# Design review of a minibinder against a Dyadobacter sigma-24 subunit

The binder covered a mostly helical surface of the RNA polymerase sigma-24 subunit (ECF subfamily) from Dyadobacter, where aliphatic and aromatic side chains lay among acidic residues and arginines. All structures and effects reported here were predicted by a model, and real binding may differ.

Target sequence: MHELGDLSDRQLLEMFQEGSVAAFEEIHRRYFRRLYAHAFKMLGNAEDAQDVVQEVFISLWAKGAGVRLHTGLAGYLFTSVRNRVLNLIEQKTVYQHHIDGLAAFLRENPAPAGDPDEEILFSLLEAEIENLPRKMKEVFELRRKGEMSYAEIADQLALSDHTVKKQISNAIKILRDRLVQWKSQLVVLFF

Starting binder, 82 residues: GPTLLDAYEPLIEAFEEKYEEYREEAEEAEEEGDERRLRRARRLARRAARILARIYKIVLDFWPDHEEAQEKRAEYLEYLAQ

Folding the sequences together gives this model.
Amino acid sequence: MHELGDLSDRQLLEMFQEGSVAAFEEIHRRYFRRLYAHAFKMLGNAEDAQDVVQEVFISLWAKGAGVRLHTGLAGYLFTSVRNRVLNLIEQKTVYQHHIDGLAAFLRENPAPAGDPDEEILFSLLEAEIENLPRKMKEVFELRRKGEMSYAEIADQLALSDHTVKKQISNAIKILRDRLVQWKSQLVVLFF
Amino acid sequence: GPTLLDAYEPLIEAFEEKYEEYREEAEEAEEEGDERRLRRARRLARRAARILARIYKIVLDFWPDHEEAQEKRAEYLEYLAQ
């Protein structure tokens, strides 16, 4: 085995996007146990945690060269675990019981005890950006990731400067409101 | 206009409150010689400081000249260096 383990996530991702199966296998080896531990902390069930992690890697493989990682590989993988965990919880709730809101369900099913992985928090923060309305997310990401001025974004998207500023302001307000909703649960999780 | 700091402010405020709470608890436990409580309080204060320093780094990656974020991040990094 040549030293794929010495490559950065960025280098591995580039090789994977070019079709390298070995790069994908190294990504899997690097992240499997961490993602599994993360899913298990949230689910408390080994089979469900393994299924979630398997689905994350299947989804990564299926995206192949089309993968674009604004948050880096770790952020993408942990965010993907979170989203699939929430979907799984939602599916079980529909089939077993009708309960109010996902927040109430998570409050009743706290993460396992111990020192939470800080990557969970930052994956959740990135997930909230992914949940923005599509056009708003596009403008927000160009500002955040592309370091583009409002004028540059407006030119690229064929929008007015005013519209770009409004979309960014609205995105920030939505993100703030979502964090207010989750603030107490995040504090309990980490303290 | 609004900045990325505005989006993270609810979380920052909550974690800063916990940082101060556990810093004070660590000082109290040290004075009382309660080593178990001291180790736990220091661990939680350091956890808050690590998270806060990383949030402020995210803010600074977009606005490097943001004075408040510079000062706050430096504060938490100095605490962690101890």

The binder's opening loop and first helix ran from target Ile172 and Arg176 to the target's terminal Phe191. Its second helix ran back past target Glu118 and Phe122 to Arg143 and Arg144. Each design was made from, and compared with, the working design, meaning the best one up to that point.

1. The first design combined A7I and K18Y in the first helix, where Ala7 rested against target Ile172 and Lys18 against target Val187 and Phe191. Predicted binding was much weaker. Tyr18 kept the same partners, while Ile7 also reached target Phe140 and Leu175, and binder Tyr8 lost target Leu179. The branched side chain may have wedged the helix out of place, though this pair did not separate the two effects.

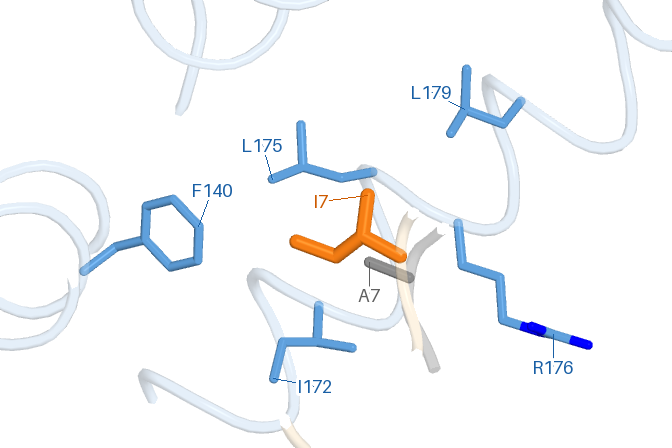
A7I is shown with the old side chain in gray, the new one in orange, and target residues including Phe140, Ile172 and Leu175 in blue. In every panel, a dashed line is a polar contact in that particular model; the discussion ignores those that don't recur across predictions.

2. A48M and F62D changed the second helix, where Ala48 touched target Phe191 and Phe62 lay against target Arg143 and Arg144. The pair was expected to reduce affinity. Met48 still met Phe191, but Asp62 only grazed the arginines. A complementary charge may have been a poor exchange for the ring's broad surface, although the methionine could also have contributed.

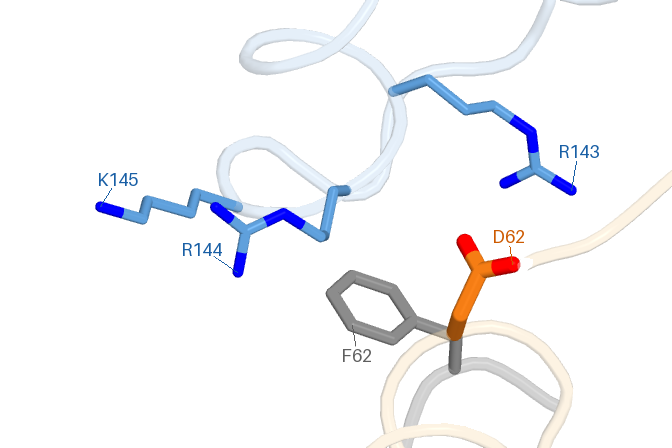
F62D is shown beside target Arg143, Arg144 and Lys145.

3. R47H replaced a second-helix arginine that formed a salt bridge with target Asp115 and a hydrogen bond to the backbone of target Phe190. Predicted binding was stronger, and this became the working design. His47 gave up the salt bridge, kept the hydrogen bond and settled against target Glu118 and Phe191. Farther away, binder Leu4 gained target Ile172, and binder Ala7 gained target Leu175 and Arg176, suggesting that the compact ring let the whole binder sit more snugly.

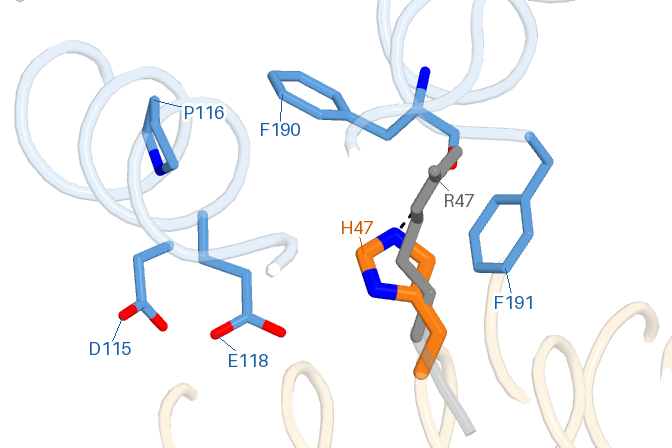
R47H is shown with target Asp115, Glu118, Phe190 and Phe191.

4. E9P put proline in the first helix, in place of a glutamate that formed a salt bridge with target Arg176. A large loss of affinity was predicted, and the binder could no longer be placed reliably. Proline has neither a charge nor the amide hydrogen needed for helical hydrogen bonding, so both the lost ion pair and a distorted helix were plausible causes.

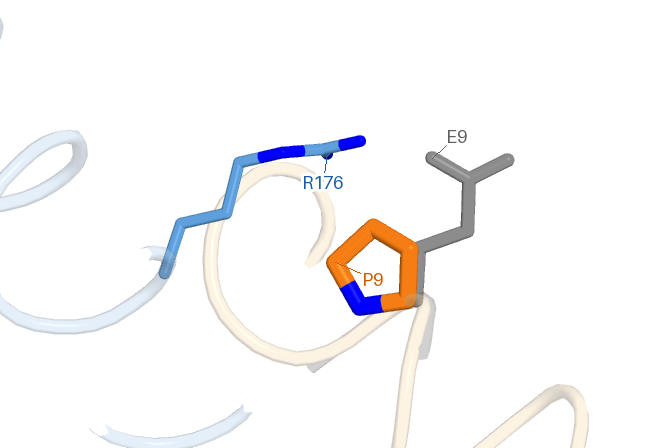
E9P is shown next to target Arg176.

5. T3I altered the opening loop, where Thr3 only brushed target Ile172. Modelled binding came out far weaker. Ile3 engaged target Phe140, Arg143 and Ile172, but the binder shifted: its Pro2 left target Ser169, and its Leu4 and Ala7 left Ile172. The new hydrophobic contact apparently came at the expense of the existing fit.

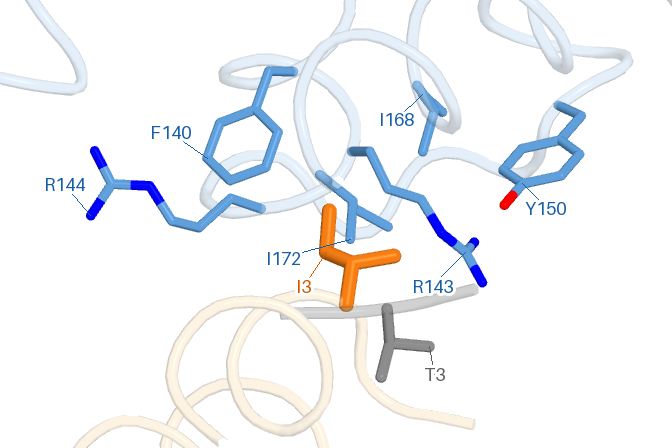
T3I is shown among target residues including Phe140, Arg143 and Ile172.

6. P2I and Y22F were made together. Pro2 in the opening loop touched target Ser169 and Ile172, and Tyr22 in the first helix touched target Phe191. Predicted binding was weaker. Both replacements kept the same partners, so the contacts did not explain the result; a loop made more flexible by losing proline was one possibility.

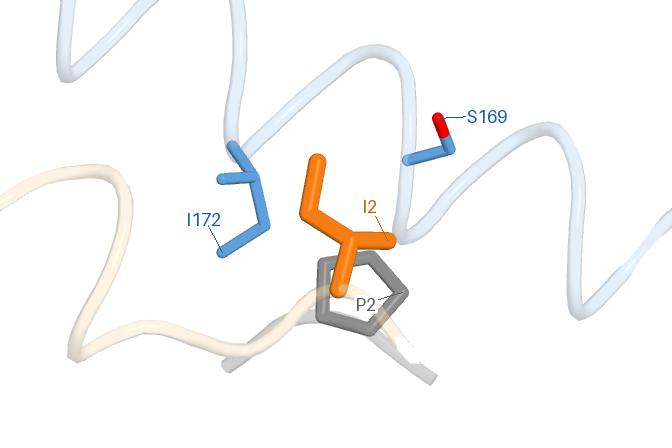
P2I is shown with target Ser169 and Ile172.

7. Y19F and F62Y exchanged aromatic residues. Tyr19 in the first helix had no consistent target contact, while Phe62 now lay against target Ile129, Phe140 and Arg144 and made a backbone hydrogen bond with Arg143. The pair was expected to enhance affinity, and both mutations joined R47H in the working design. Tyr62 kept those contacts, Phe19 stayed off the interface, and binder Leu4 gained target Ile129. Tyrosine may suit a site that is part hydrophobic and part charged, though no new hydrogen bond appeared.

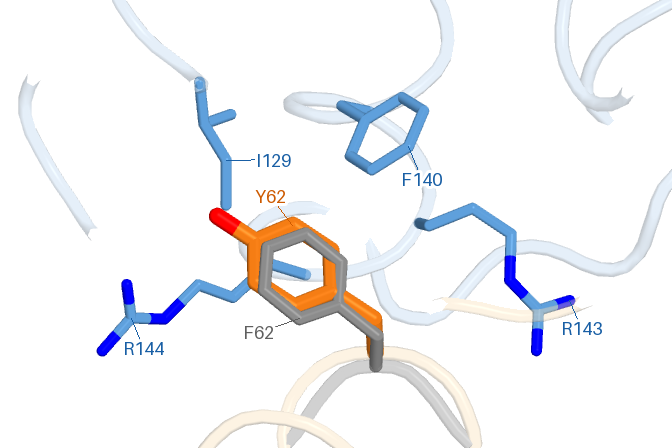
F62Y is shown with target Ile129, Phe140, Arg143 and Arg144.

8. F19Y restored the original tyrosine, and Y76F removed a hydroxyl from the third helix. Neither old residue had a regular partner on the target. Predicted binding was essentially unchanged, and the working design was retained. Both positions remained off the interface, although binder His47 lost a hydrogen bond it had been making to target Glu118. The result hinted that Phe19 had added little to design 7.

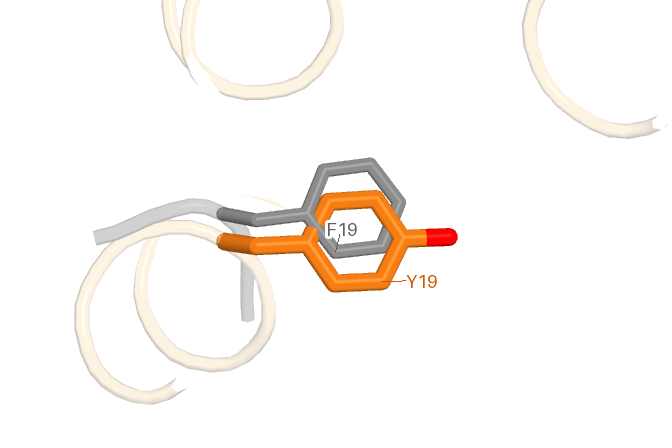
F19Y is shown with no target residue near enough to draw.

9. Y8D replaced a first-helix tyrosine that leaned on target Leu125 and Leu179. This was expected to reduce affinity sharply, and the model found no dependable bound arrangement. A short, charged aspartate probably could not cover the two leucines, and would be costly to remove from water beside them.

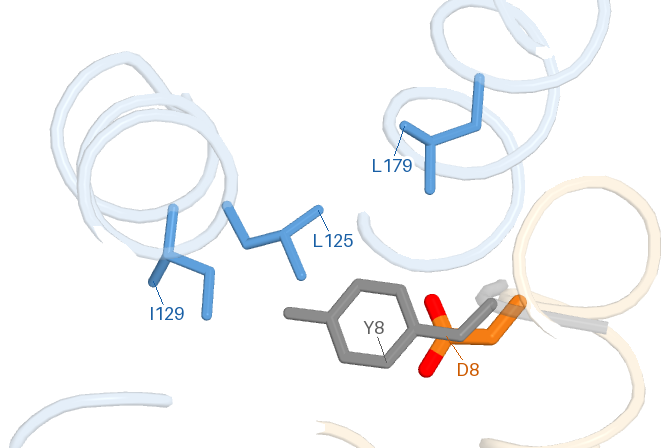
Y8D is overlaid on the working design's pose, near target Leu125, Ile129 and Leu179.

10. Y76F was next made alone, at the third-helix position that lacked lasting target contact. It made no appreciable difference to predicted affinity and was not kept. Phe76 stayed clear of the target, and binder Leu4 lost target Ile129 without evident cost. Read with design 8, this pointed to F62Y as the useful mutation in design 7.

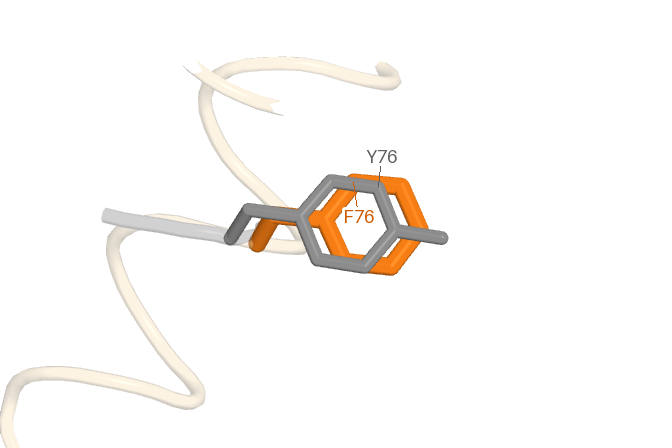
Y76F is shown with no target residue in drawing range.

11. D6G and L44Y changed one residue in each binding helix. Asp6 made a backbone hydrogen bond with target Arg176, and Leu44 just reached target Phe191. Computed binding was much weaker. Gly6 kept the bond and Tyr44 made fuller contact with Phe191, but binder Pro2 lost target Ile172, and binder His47 switched a hydrogen bond from target Glu118 to Asp115. Glycine may have loosened the start of the helix, or tyrosine may have disturbed the fit around His47.

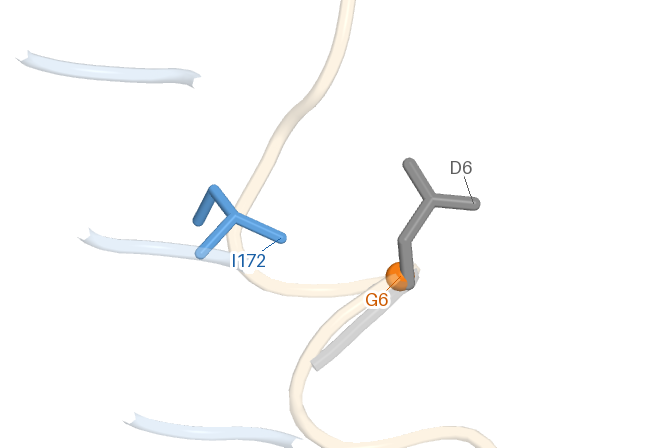
D6G is shown near target Ile172.

12. Y62Q removed the ring that lay against target Ile129, Phe140 and Arg144. The model predicted weaker binding. Gln62 retained only Arg144, and the backbone hydrogen bond with target Arg143 disappeared. Alongside the phenylalanine, tyrosine and aspartate variants, this suggested that the site needed an aromatic surface and that polarity alone was insufficient.

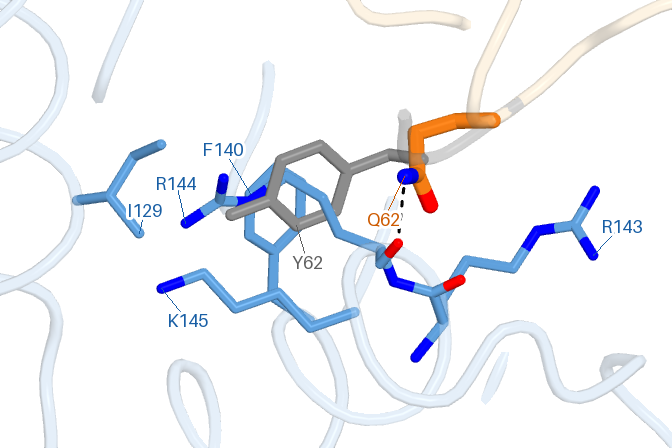
Y62Q is shown with target residues including Ile129, Phe140, Arg143 and Arg144.

13. F15I was paired with R54F. Phe15 in the first helix contacted target Leu121, Val187 and Phe191, while Arg54 in the second touched target Phe122 and formed a salt bridge with Glu119. Expected affinity stayed about level, and neither mutation was adopted. Ile15 kept only Phe191, whereas Phe54 spread across target Glu118, Leu121 and Phe122. The new ring may have made up for the lost contacts.

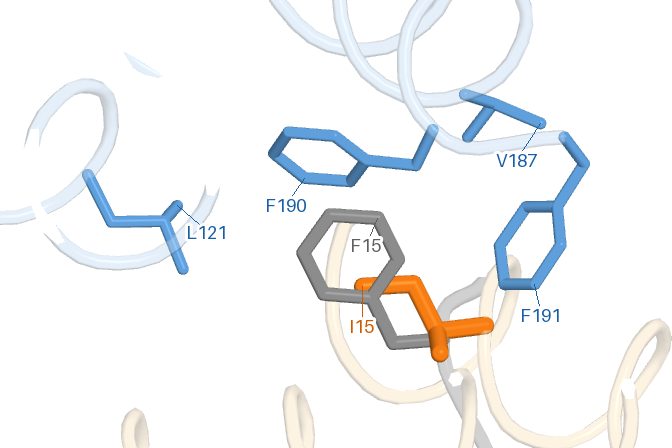
F15I is shown with target Leu121, Val187, Phe190 and Phe191.

14. P2I returned, this time with R43I. Pro2 sat against target Ser169 and Ile172, and Arg43 in the second helix formed a salt bridge with target Asp115. The combination was expected to reduce affinity. Ile2 kept its neighbours, but Ile43 had no stable contact with the target. The missing salt bridge was a plausible cause, as was the loss of proline shared with design 6.

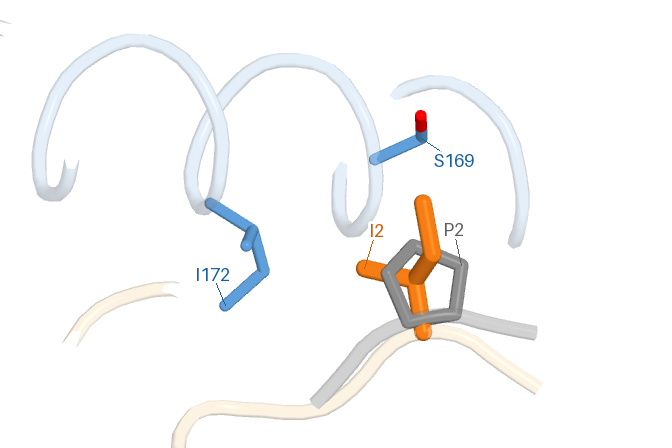
P2I is shown beside target Ser169 and Ile172.

15. R54Y alone replaced the arginine that paired with target Glu119 and touched Phe122. Predicted binding was comparable, so the working design stood. Tyr54 lay across target Glu118, Leu121 and Phe122, as Phe54 had, while binder Ala7 lost target Ile172 and binder Tyr8 lost target Leu125. Aromatic packing seemed a roughly even trade for the salt bridge and those contacts.

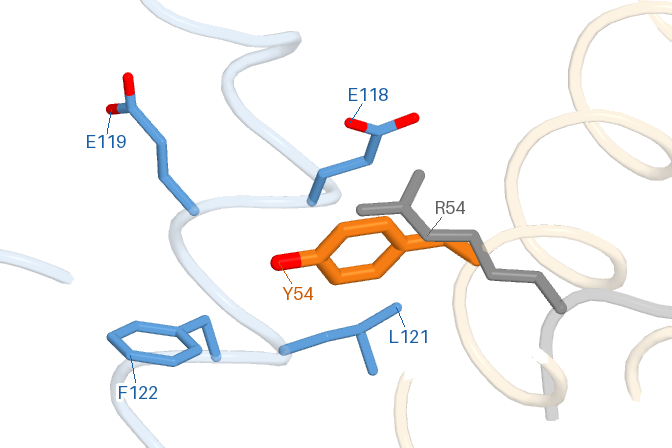
R54Y is shown with target Glu118, Glu119, Leu121 and Phe122.

16. A7I was now made by itself, with Ala7 nestled against target Ile172, Leu175 and Arg176. Predicted affinity fell steeply. Ile7 reached target Phe140 but left Arg176, binder Leu4 lost target Ile129 and Ile172, and binder Tyr8 again lost target Leu179. The extra bulk probably pushed its neighbours off the surface, which could also account for design 1.

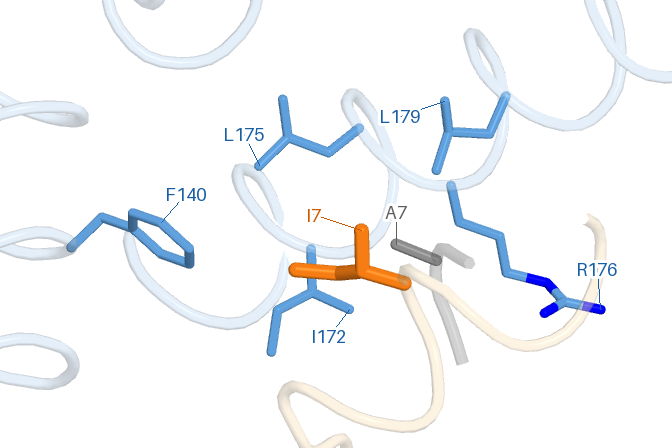
A7I is shown with target Phe140, Ile172, Leu175, Arg176 and Leu179.

17. F15R and D61A were combined. Phe15 occupied the patch formed by target Leu121, Val187 and Phe191, and Asp61 in the second helix touched target Arg144. Binding was predicted to be far weaker, with no trustworthy placement of the binder. A charge in the hydrophobic patch was the likelier cause, since isoleucine had been tolerated there in design 13, but an effect of D61A could not be excluded.

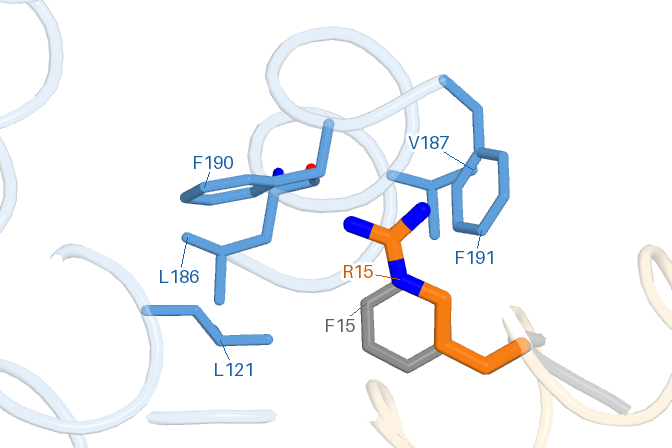
F15R is overlaid on the working design's pose, among target residues including Leu121, Val187 and Phe191.

18. W63F changed the loop after the second helix, where Trp63 rested on target Phe140 and Ile168 and hydrogen bonded to target Tyr150. The mutation was expected to reduce affinity. Phe63 only skimmed target Arg143, Tyr150 and Ile168. Its smaller ring, which lacks the indole NH, apparently could neither fill the site nor supply the hydrogen bond.

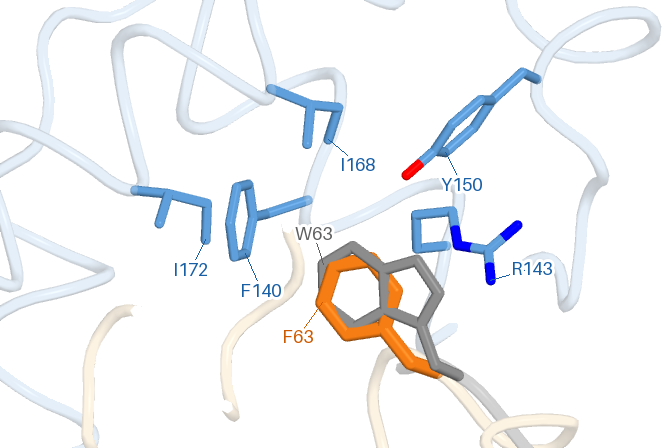
W63F is shown with target residues including Phe140, Tyr150 and Ile168.

The best overall was design 7, carrying Y19F, R47H and F62Y. Its predicted binding was stronger than that of the starting binder, and its interface was modelled with confidence.

Final sequence: GPTLLDAYEPLIEAFEEKFEEYREEAEEAEEEGDERRLRRARRLARHAARILARIYKIVLDYWPDHEEAQEKRAEYLEYLAQ

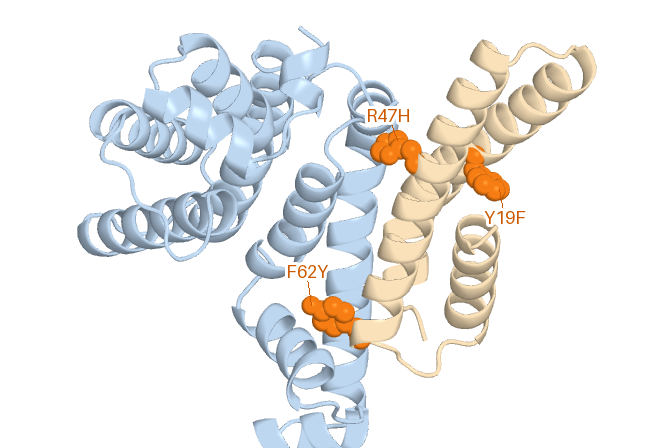
The final complex is shown with the target in pale blue, the binder in pale orange, and side chains that differ from the start as orange spheres.

Along the binder's first helix, the predictions favored a close hydrophobic fit: a small alanine at position 7 against target Ile172 and Leu175, tyrosine at 8 over target Leu125 and Leu179, and a nonpolar residue at 15 near target Phe191. Glutamate at 9 supplied a helix-compatible partner for target Arg176. In the second helix and following loop, they favored histidine at 47 between target Glu118 and Phe191, an aromatic residue at 62, preferably tyrosine, against target Ile129, Phe140 and Arg144, and tryptophan at 63 reaching target Tyr150. Binder position 54 accepted arginine or an aromatic ring, and positions 19 and 76 accepted tyrosine or phenylalanine.

The predictions disfavored isoleucine at binder positions 3 and 7, where new contacts displaced existing ones, as well as aspartate at 8, proline at 9 and smaller side chains at 62 and 63. Evidence from paired mutations, and therefore less certain, argued for keeping binder Pro2 and Arg43 and avoiding glycine at 6 or arginine at 15.